Side-chain edits to a minibinder against a flavobacterial DUF4369 protein

The starting design is a 67-residue minibinder set against a DUF4369 domain-containing protein from Flavobacteriia. All structures and effects on binding described here come from a model, and none has been tested at the bench.

Target sequence: MKKLLILTVALVVLACSKSTNKTGNVELTGKVEGLKQGKLYIQQLKDTSLVILDTITISGESEFQTKFQIDEPQMLYVFLDRGTTSSIDNSIHLFAEPGKMTLNTTLKEFFASAKITGSENQKVYEKFLKIKSKLNNENLDLVEKEIKNNLANKVEANKDIETQKEKLKVRRYITTANFALVNSKFEVSPYIALTEIPDAHIKLLDTINKTLSPKAAKSLYGKELAKWVKERKSIEEN

Starting binder sequence: MTKFEKFRESQRRTFLFKVKLPDGVHYYSLSQALLLLVSLSDDDDDDDDEENAETYLDLRERFIQFL

Folding the sequences together gives this model.
Amino acid sequence: MKKLLILTVALVVLACSKSTNKTGNVELTGKVEGLKQGKLYIQQLKDTSLVILDTITISGESEFQTKFQIDEPQMLYVFLDRGTTSSIDNSIHLFAEPGKMTLNTTLKEFFASAKITGSENQKVYEKFLKIKSKLNNENLDLVEKEIKNNLANKVEANKDIETQKEKLKVRRYITTANFALVNSKFEVSPYIALTEIPDAHIKLLDTINKTLSPKAAKSLYGKELAKWVKERKSIEEN
Amino acid sequence: MTKFEKFRESQRRTFLFKVKLPDGVHYYSLSQALLLLVSLSDDDDDDDDEENAETYLDLRERFIQFL
């Protein structure tokens, strides 16, 4: 009786301690509340296309734990696949750093309810996204007015809207560049410059590049920014 | 163009906006979703005001987040 009970408890503990045999320097845990069946793809941008770095299979339990390897801190693209038509709502930007990270979200609002921990670059990126959202809101107001004018055959009224859109574009460039400058110690700073304002005035990009901390400058995105600035200078001098 | 610009352009061409309407679930391109957004903002039919307002706000928020 006691000997059999001890064996039963040991068996349960071993079964409950089952974890992935995957290896890597990032341990990602979390939950997609409401997801019973599906896959999460952890994707890495190589050149212009995404490649799968890791696949998380959800089968019965909405909690997950995985490990994967990154050579450097970098943006990863988490995609929910349930075998349905692709939607922009099924993708999350996750700036991965070596160590323990968490991702918690819901099936109902996969993108909108996502909560990510374990990356300072992710915190900085999310602060930027709040600023970007305010600018996007202002731009969408102008776009809606423009469409309404077009539908009402009042295209001449769009001259003022075009002026406002141009002023908003200048504000976006300055605001984004200043954010990258203030956060120049983070690897996500050159990522923001490259993805948001690659066509900014070369003096602005050059200043961001020169202001990067040694860590950020040596990073994946810091090297890409330096390469882009060099290319832009070459084109504009000819 | 940077590789990041090319990647974003590719995603904008391939991803759709999923919108639930009374007659079912619809998938809209970016341009179709913008036209829908404008049409939802001008609905004067009192019977549909609450439903249209909820759909408008949800679709608009997704545009703000993805643009």

The binder's first helix lays F4 and F7 against a largely hydrophobic target patch formed by L45, L50, Y77, L194, T195 and Y221. Beside them, the binder's K3 and R8 form salt bridges with the target's E224 and E196.

The second and third helices meet a helical stretch of the target running from S133 to K148. Here the binder's L34, L37, V38, F63 and I64 supply nonpolar contact, while its Y56 and R60 converge on the target's E144. In a third area, the binder's F15, L16, Y27, R62 and F66 meet the target loop from T85 to D89, and its Q65 rests against the target's F111. Each candidate is made from the working design, the best so far, and compared with it.

1. L37I+R60L is predicted to impair binding severely. The binder's R60 forms salt bridges with the target's D141 and E144 and hydrogen bonds with N137, whereas leucine keeps only the contact with L140. I37 withdraws from the target's L140 and just grazes E144, and the binder's Y56 loses its hold on E144 too. Stripping polar partners from this acidic patch is the likely cost, though the two edits cannot be separated.

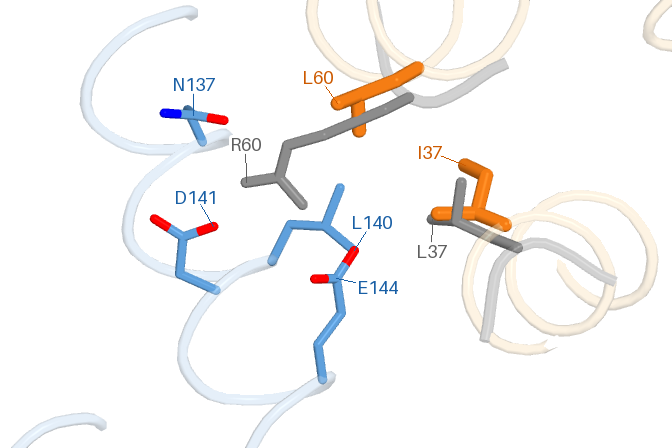
R60L and L37I are shown near the target's N137, L140, D141 and E144, with old side chains gray, new ones orange and target residues blue. Dashes in these pictures mark polar contacts in a single prediction; the description keeps to bonds found in a majority of the models.

2. K18N+R62N gives a predicted loss. On the binder's first strand, N18 gains a hydrogen bond to the target's S87, which the lysine only brushed. On the third helix, N62 gives up the arginine's salt bridge to the target's D89 and finds no lasting partner. Removing two positive charges near that aspartate may outweigh the new bond.

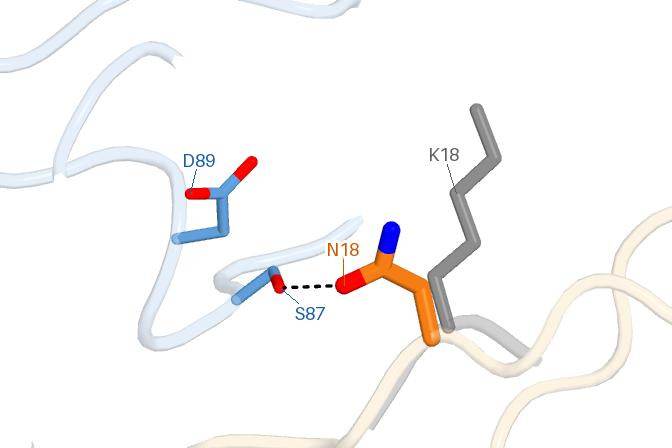
K18N is shown beside the target's S87 and D89.

3. With Y56Q+I64L, predicted affinity is much lower. The binder's Y56 both leans against the target's E144 and hydrogen bonds to it, and the shorter glutamine does neither. L64 lies against the target's N136, N137 and L140, but lacks the isoleucine's contact with S133 and its backbone hydrogen bond to N136. Either change could be responsible, as both disturb the hold on the same target helix.

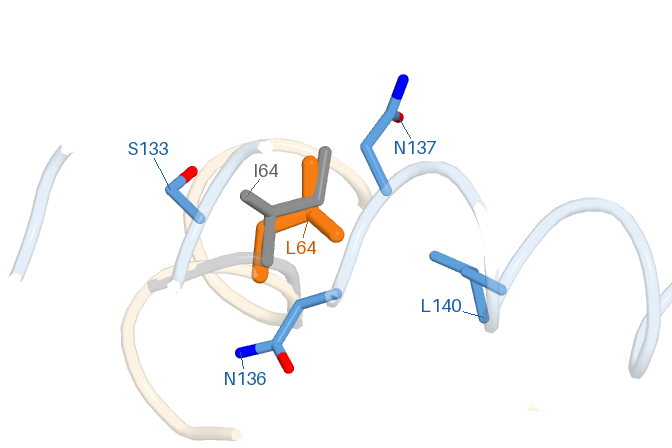
I64L is shown with the target's S133, N136, N137 and L140.

4. K6R+R8K leaves predicted binding about the same. Both edits keep a positive charge on the first helix. R6 touches the target's T48 as the lysine did, and K8 keeps the salt bridge to E196 and the hydrogen bond to the T195 backbone, still close to the like charge of K132. The salt bridge between the binder's D42 and the target's K148 disappears without evident cost.

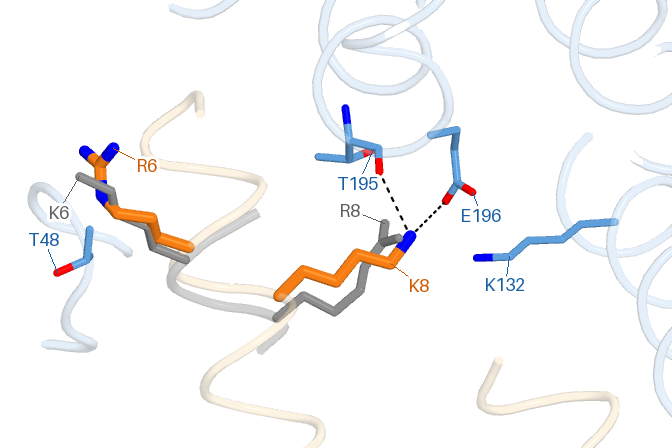
R8K and K6R are shown with the target's T48, K132, T195 and E196.

5. R62Q+Q65R makes little difference to predicted affinity. Q62 loses the salt bridge and only skims the target's D89, while R65 takes over the glutamine's place against F111 without forming an ion pair. The bridge from position 62 therefore looks dispensable, at least with a new positive charge nearby.

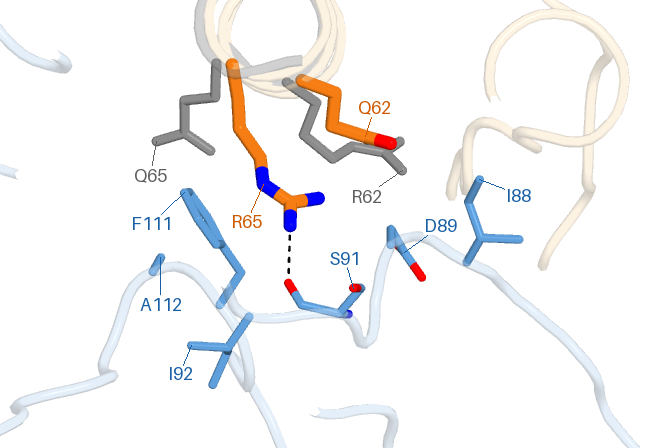
Q65R and R62Q are shown among target residues including I88, D89 and F111.

6. For L16D+L67M, the prediction is essentially unchanged. In the binder's loop, D16 keeps the backbone pairing with the target's I88, extends it to S86 and hydrogen bonds to T85. At the C terminus, M67 settles against the target's N136 and L140 and makes a backbone hydrogen bond to K132. Lost contacts, from the binder's R8 to the target's T195 and from its Y27 to T85, may offset these additions.

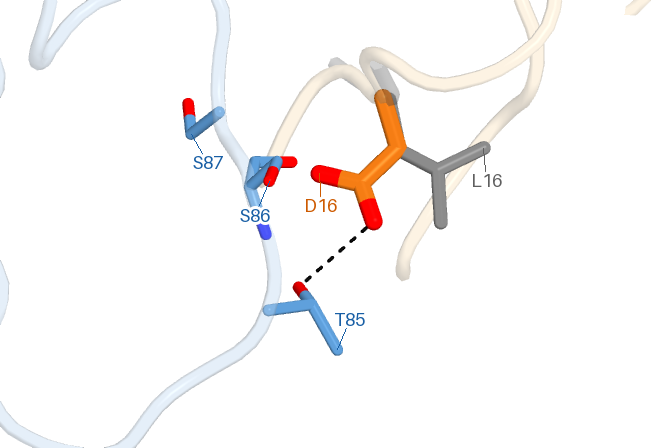
L16D is shown beside the target's T85, S86 and S87.

7. F4V+E5F is predicted to bind about as well as the working design. The smaller V4 still touches the target's L45, L194 and T195, exchanging Y221 for Y191, and F5 lies against P198 as the glutamate did. The binder's K3 switches its salt bridge from the target's E224 to D47. This patch seems to accept a smaller hydrophobic residue, although the new ring next door could be compensating.

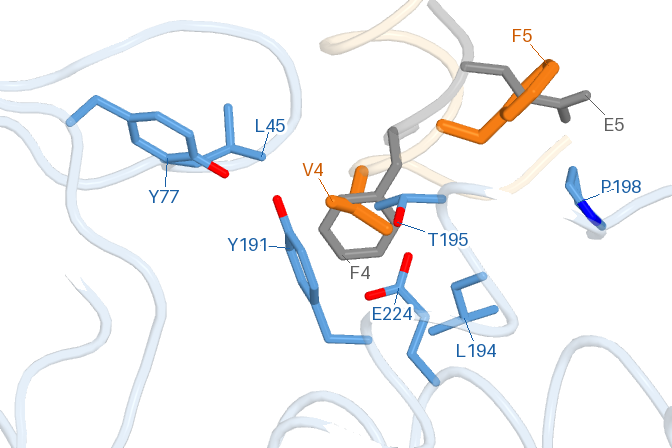
F4V and E5F are shown with target residues including L45, Y191, L194, T195 and P198.

8. L16K+R60M is predicted to destabilize the complex sharply. K16 keeps the backbone pairing with the target's I88 and adds contacts along T85, S86 and S87. M60 still reaches the target's L140 but cannot reproduce the arginine's bonds to N137, D141 and E144. Since the loop loses nothing, position 60 is the likelier cause: a long, flexible side chain is apparently insufficient without the charged tip.

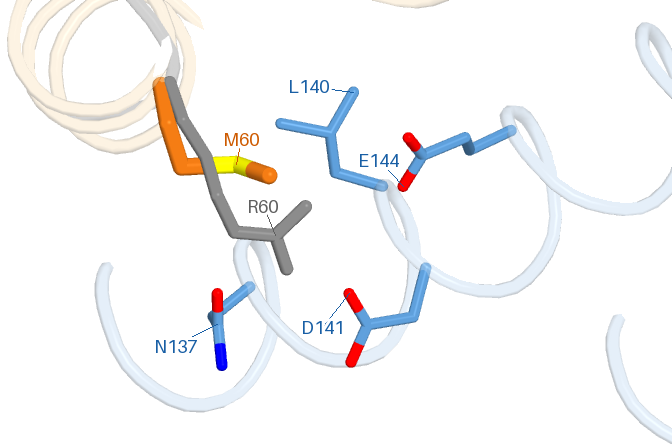
R60M is shown facing the target's N137, L140, D141 and E144.

9. R8F+Q65I has a roughly neutral effect on predicted binding. F8 trades the salt bridge to the target's E196 and the backbone hydrogen bond to T195 for packing against H93 and T195. It also removes a positive charge from beside the target's K132, which may help balance the exchange. I65 maintains the contact with the target's F111.

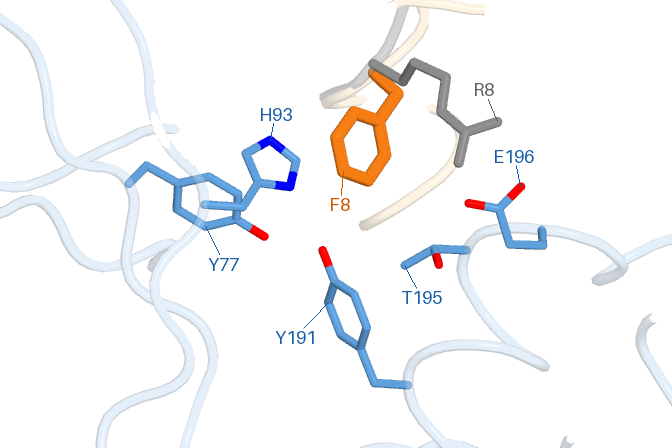
R8F is shown with target residues including H93, T195 and E196.

10. K3R+Q65R is predicted to improve binding and becomes the working design. R3 keeps the lysine's salt bridge to the target's E224 and adds hydrogen bonds to the backbone of L45 and D47, a good use of arginine's several donor groups. R65 stays against the target's F111 and now bridges to D89, alongside the binder's R62. Q65R brought neither that bridge nor a predicted gain when paired with R62Q, so it may depend on its neighbor, or the benefit may come mostly from R3.

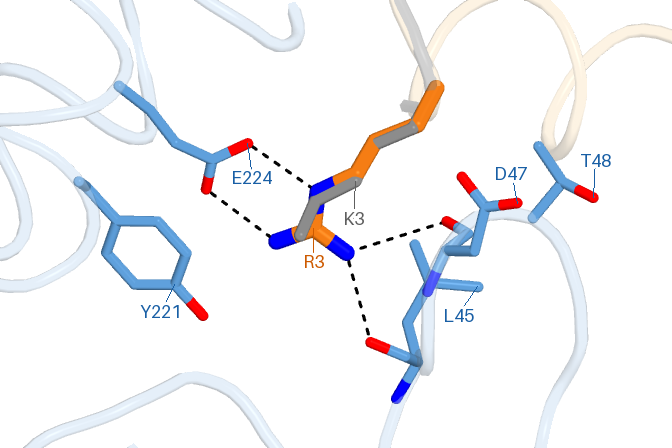
K3R is shown with target residues including L45, D47 and E224.

11. K18R+F63L brings a predicted gain, and both edits are carried forward. Neither lysine nor arginine at position 18 holds a steady target contact in this comparison, and L63, like the phenylalanine in the preceding design, only grazes the target's L140. Elsewhere, the binder's F7, L34 and F66 lose contact with the target's Y77, I147 and I88, respectively. The contacts do not explain this result.

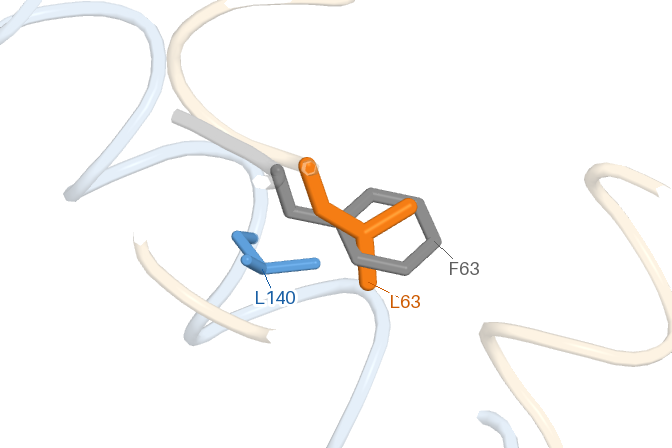
F63L is shown near the target's L140.

12. Y27I+R62D is predicted to bind worse. On the binder's second strand, I27 loses the tyrosine's contact with the target's T85. D62 touches the target's I88 but puts a negative charge where arginine paired with D89, and the bridge from the binder's R65 goes as well. The binder's R18 picks up D89, though it also comes close to the target's positively charged R82. Charge repulsion at position 62 is a plausible contributor, as is the missing tyrosine.

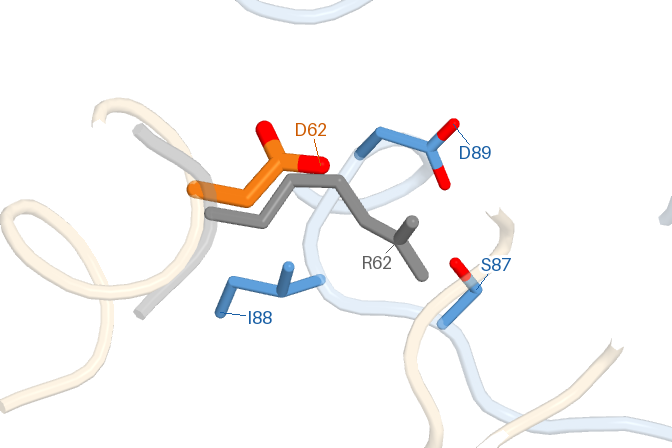
R62D is shown beside the target's S87, I88 and D89.

13. R60G+R62T produces a large predicted loss. Glycine removes the entire side-chain network with the target's N137, D141 and E144, and may also loosen the binder's third helix. T62 only brushes the target's I88, and D89 loses its bridges from both positions 62 and 65. With leucine and methionine at position 60 also accompanying large predicted losses, the missing R60 is the leading suspect.

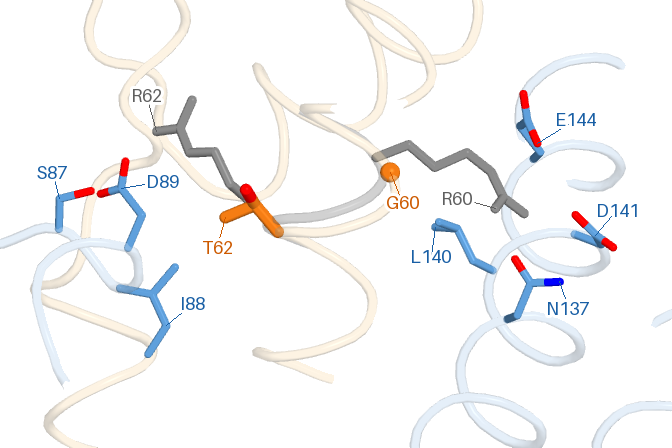
R60G and R62T are shown with target residues including I88, D89, N137, D141 and E144.

14. Predicted affinity holds about level with F15I+L67Q. I15 covers the same target loop residues as the phenylalanine, S86, S87 and I88, so a ring seems unnecessary there. Q67 touches the target's N136 and forms hydrogen bonds with N139 and, through the backbone, K132. As with methionine, extra contacts at the C terminus bring no clear predicted benefit.

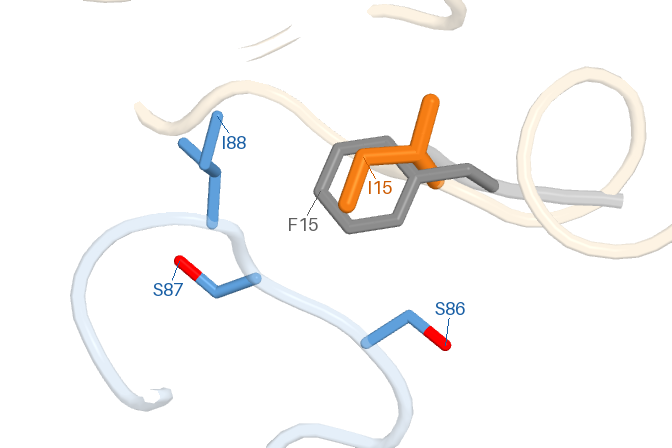
F15I is shown against the target's S86, S87 and I88.

15. L37F+I64E is predicted to destabilize the complex. F37 meets the target's L140 and E144 as the leucine did, but the binder's L34 loses contact with V143, and its Y56 no longer lies against E144. E64 gains a hydrogen bond to the target's S133 and loses contact with N137. The bulkier ring may disturb its neighbors, or a carboxylate may be costly in a site that held a nonpolar side chain.

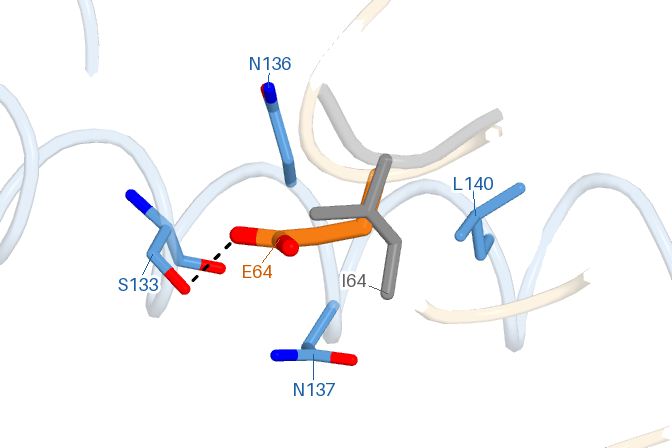
I64E is shown with the target's S133, N136, N137 and L140.

16. F15I+R62Q leaves the predicted stability of the complex much as it was. I15 now touches only the target's I88, which Q62 also meets, and the salt bridges from positions 62 and 65 to D89 both disappear. The binder's L16 and F17 gain contacts with the same loop, perhaps making up the difference. The working design is kept.

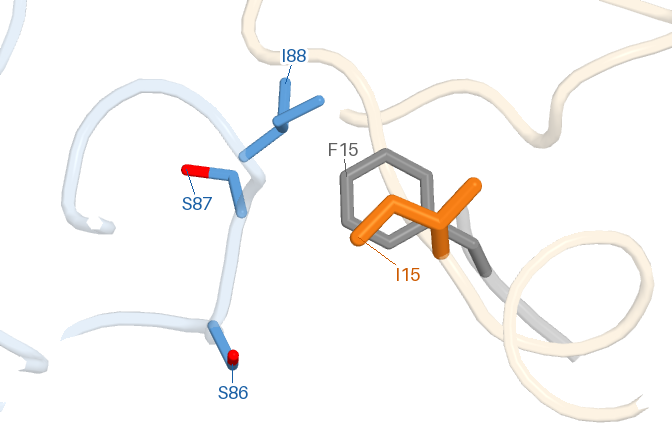
F15I is shown near the target loop residues S86, S87 and I88.

The best design overall carries K3R+K18R+F63L+Q65R. It is predicted to bind far better than the starting design, and its interface is modelled with confidence.

Final binder sequence: MTRFEKFRESQRRTFLFRVKLPDGVHYYSLSQALLLLVSLSDDDDDDDDEENAETYLDLRERLIRFL

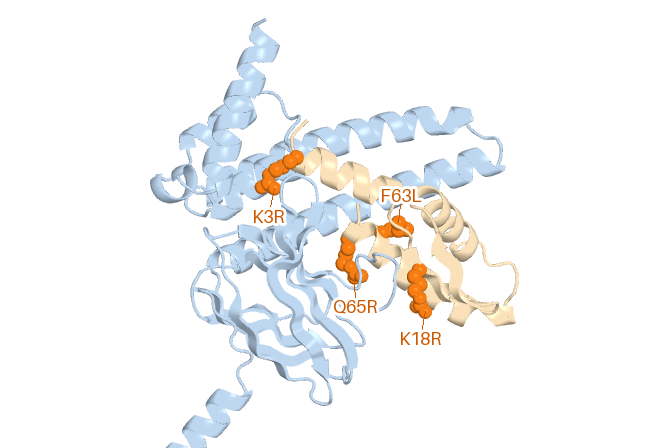
The final complex is shown with the target pale blue, the binder pale orange and the side chains that differ from the start as orange spheres.

Above all, the predictions favor arginine at binder position 60, facing the target's N137, D141 and E144. It was never edited alone, but every candidate lacking it is predicted to bind much worse. Around it, they favor keeping the binder's Y56 as a second partner for E144, with L37 and I64 against the same target helix. Even the conservative L37I and I64L appear in pairs with large predicted losses, so shape may matter as well as hydrophobicity.

On the binder's first helix, the favored arrangement has hydrophobic residues at positions 4 and 7 over the target's L45 patch, and arginine at position 3 reaching both E224 and the nearby backbone. R65, R18 and L63 also belong to the favored design, though their individual contributions are unresolved. Near the target's D89, binder position 62 takes arginine or glutamine, while the shorter asparagine, aspartate and threonine each appear in candidates with predicted losses.

Binder positions 6, 8, 15 and 67 look tolerant of the substitutions tried. The predictions argue against removing the charge at position 60, placing acidic residues at 62 or 64, or giving up polar partners for the target's E144 in exchange for extra contacts at the edges of the interface.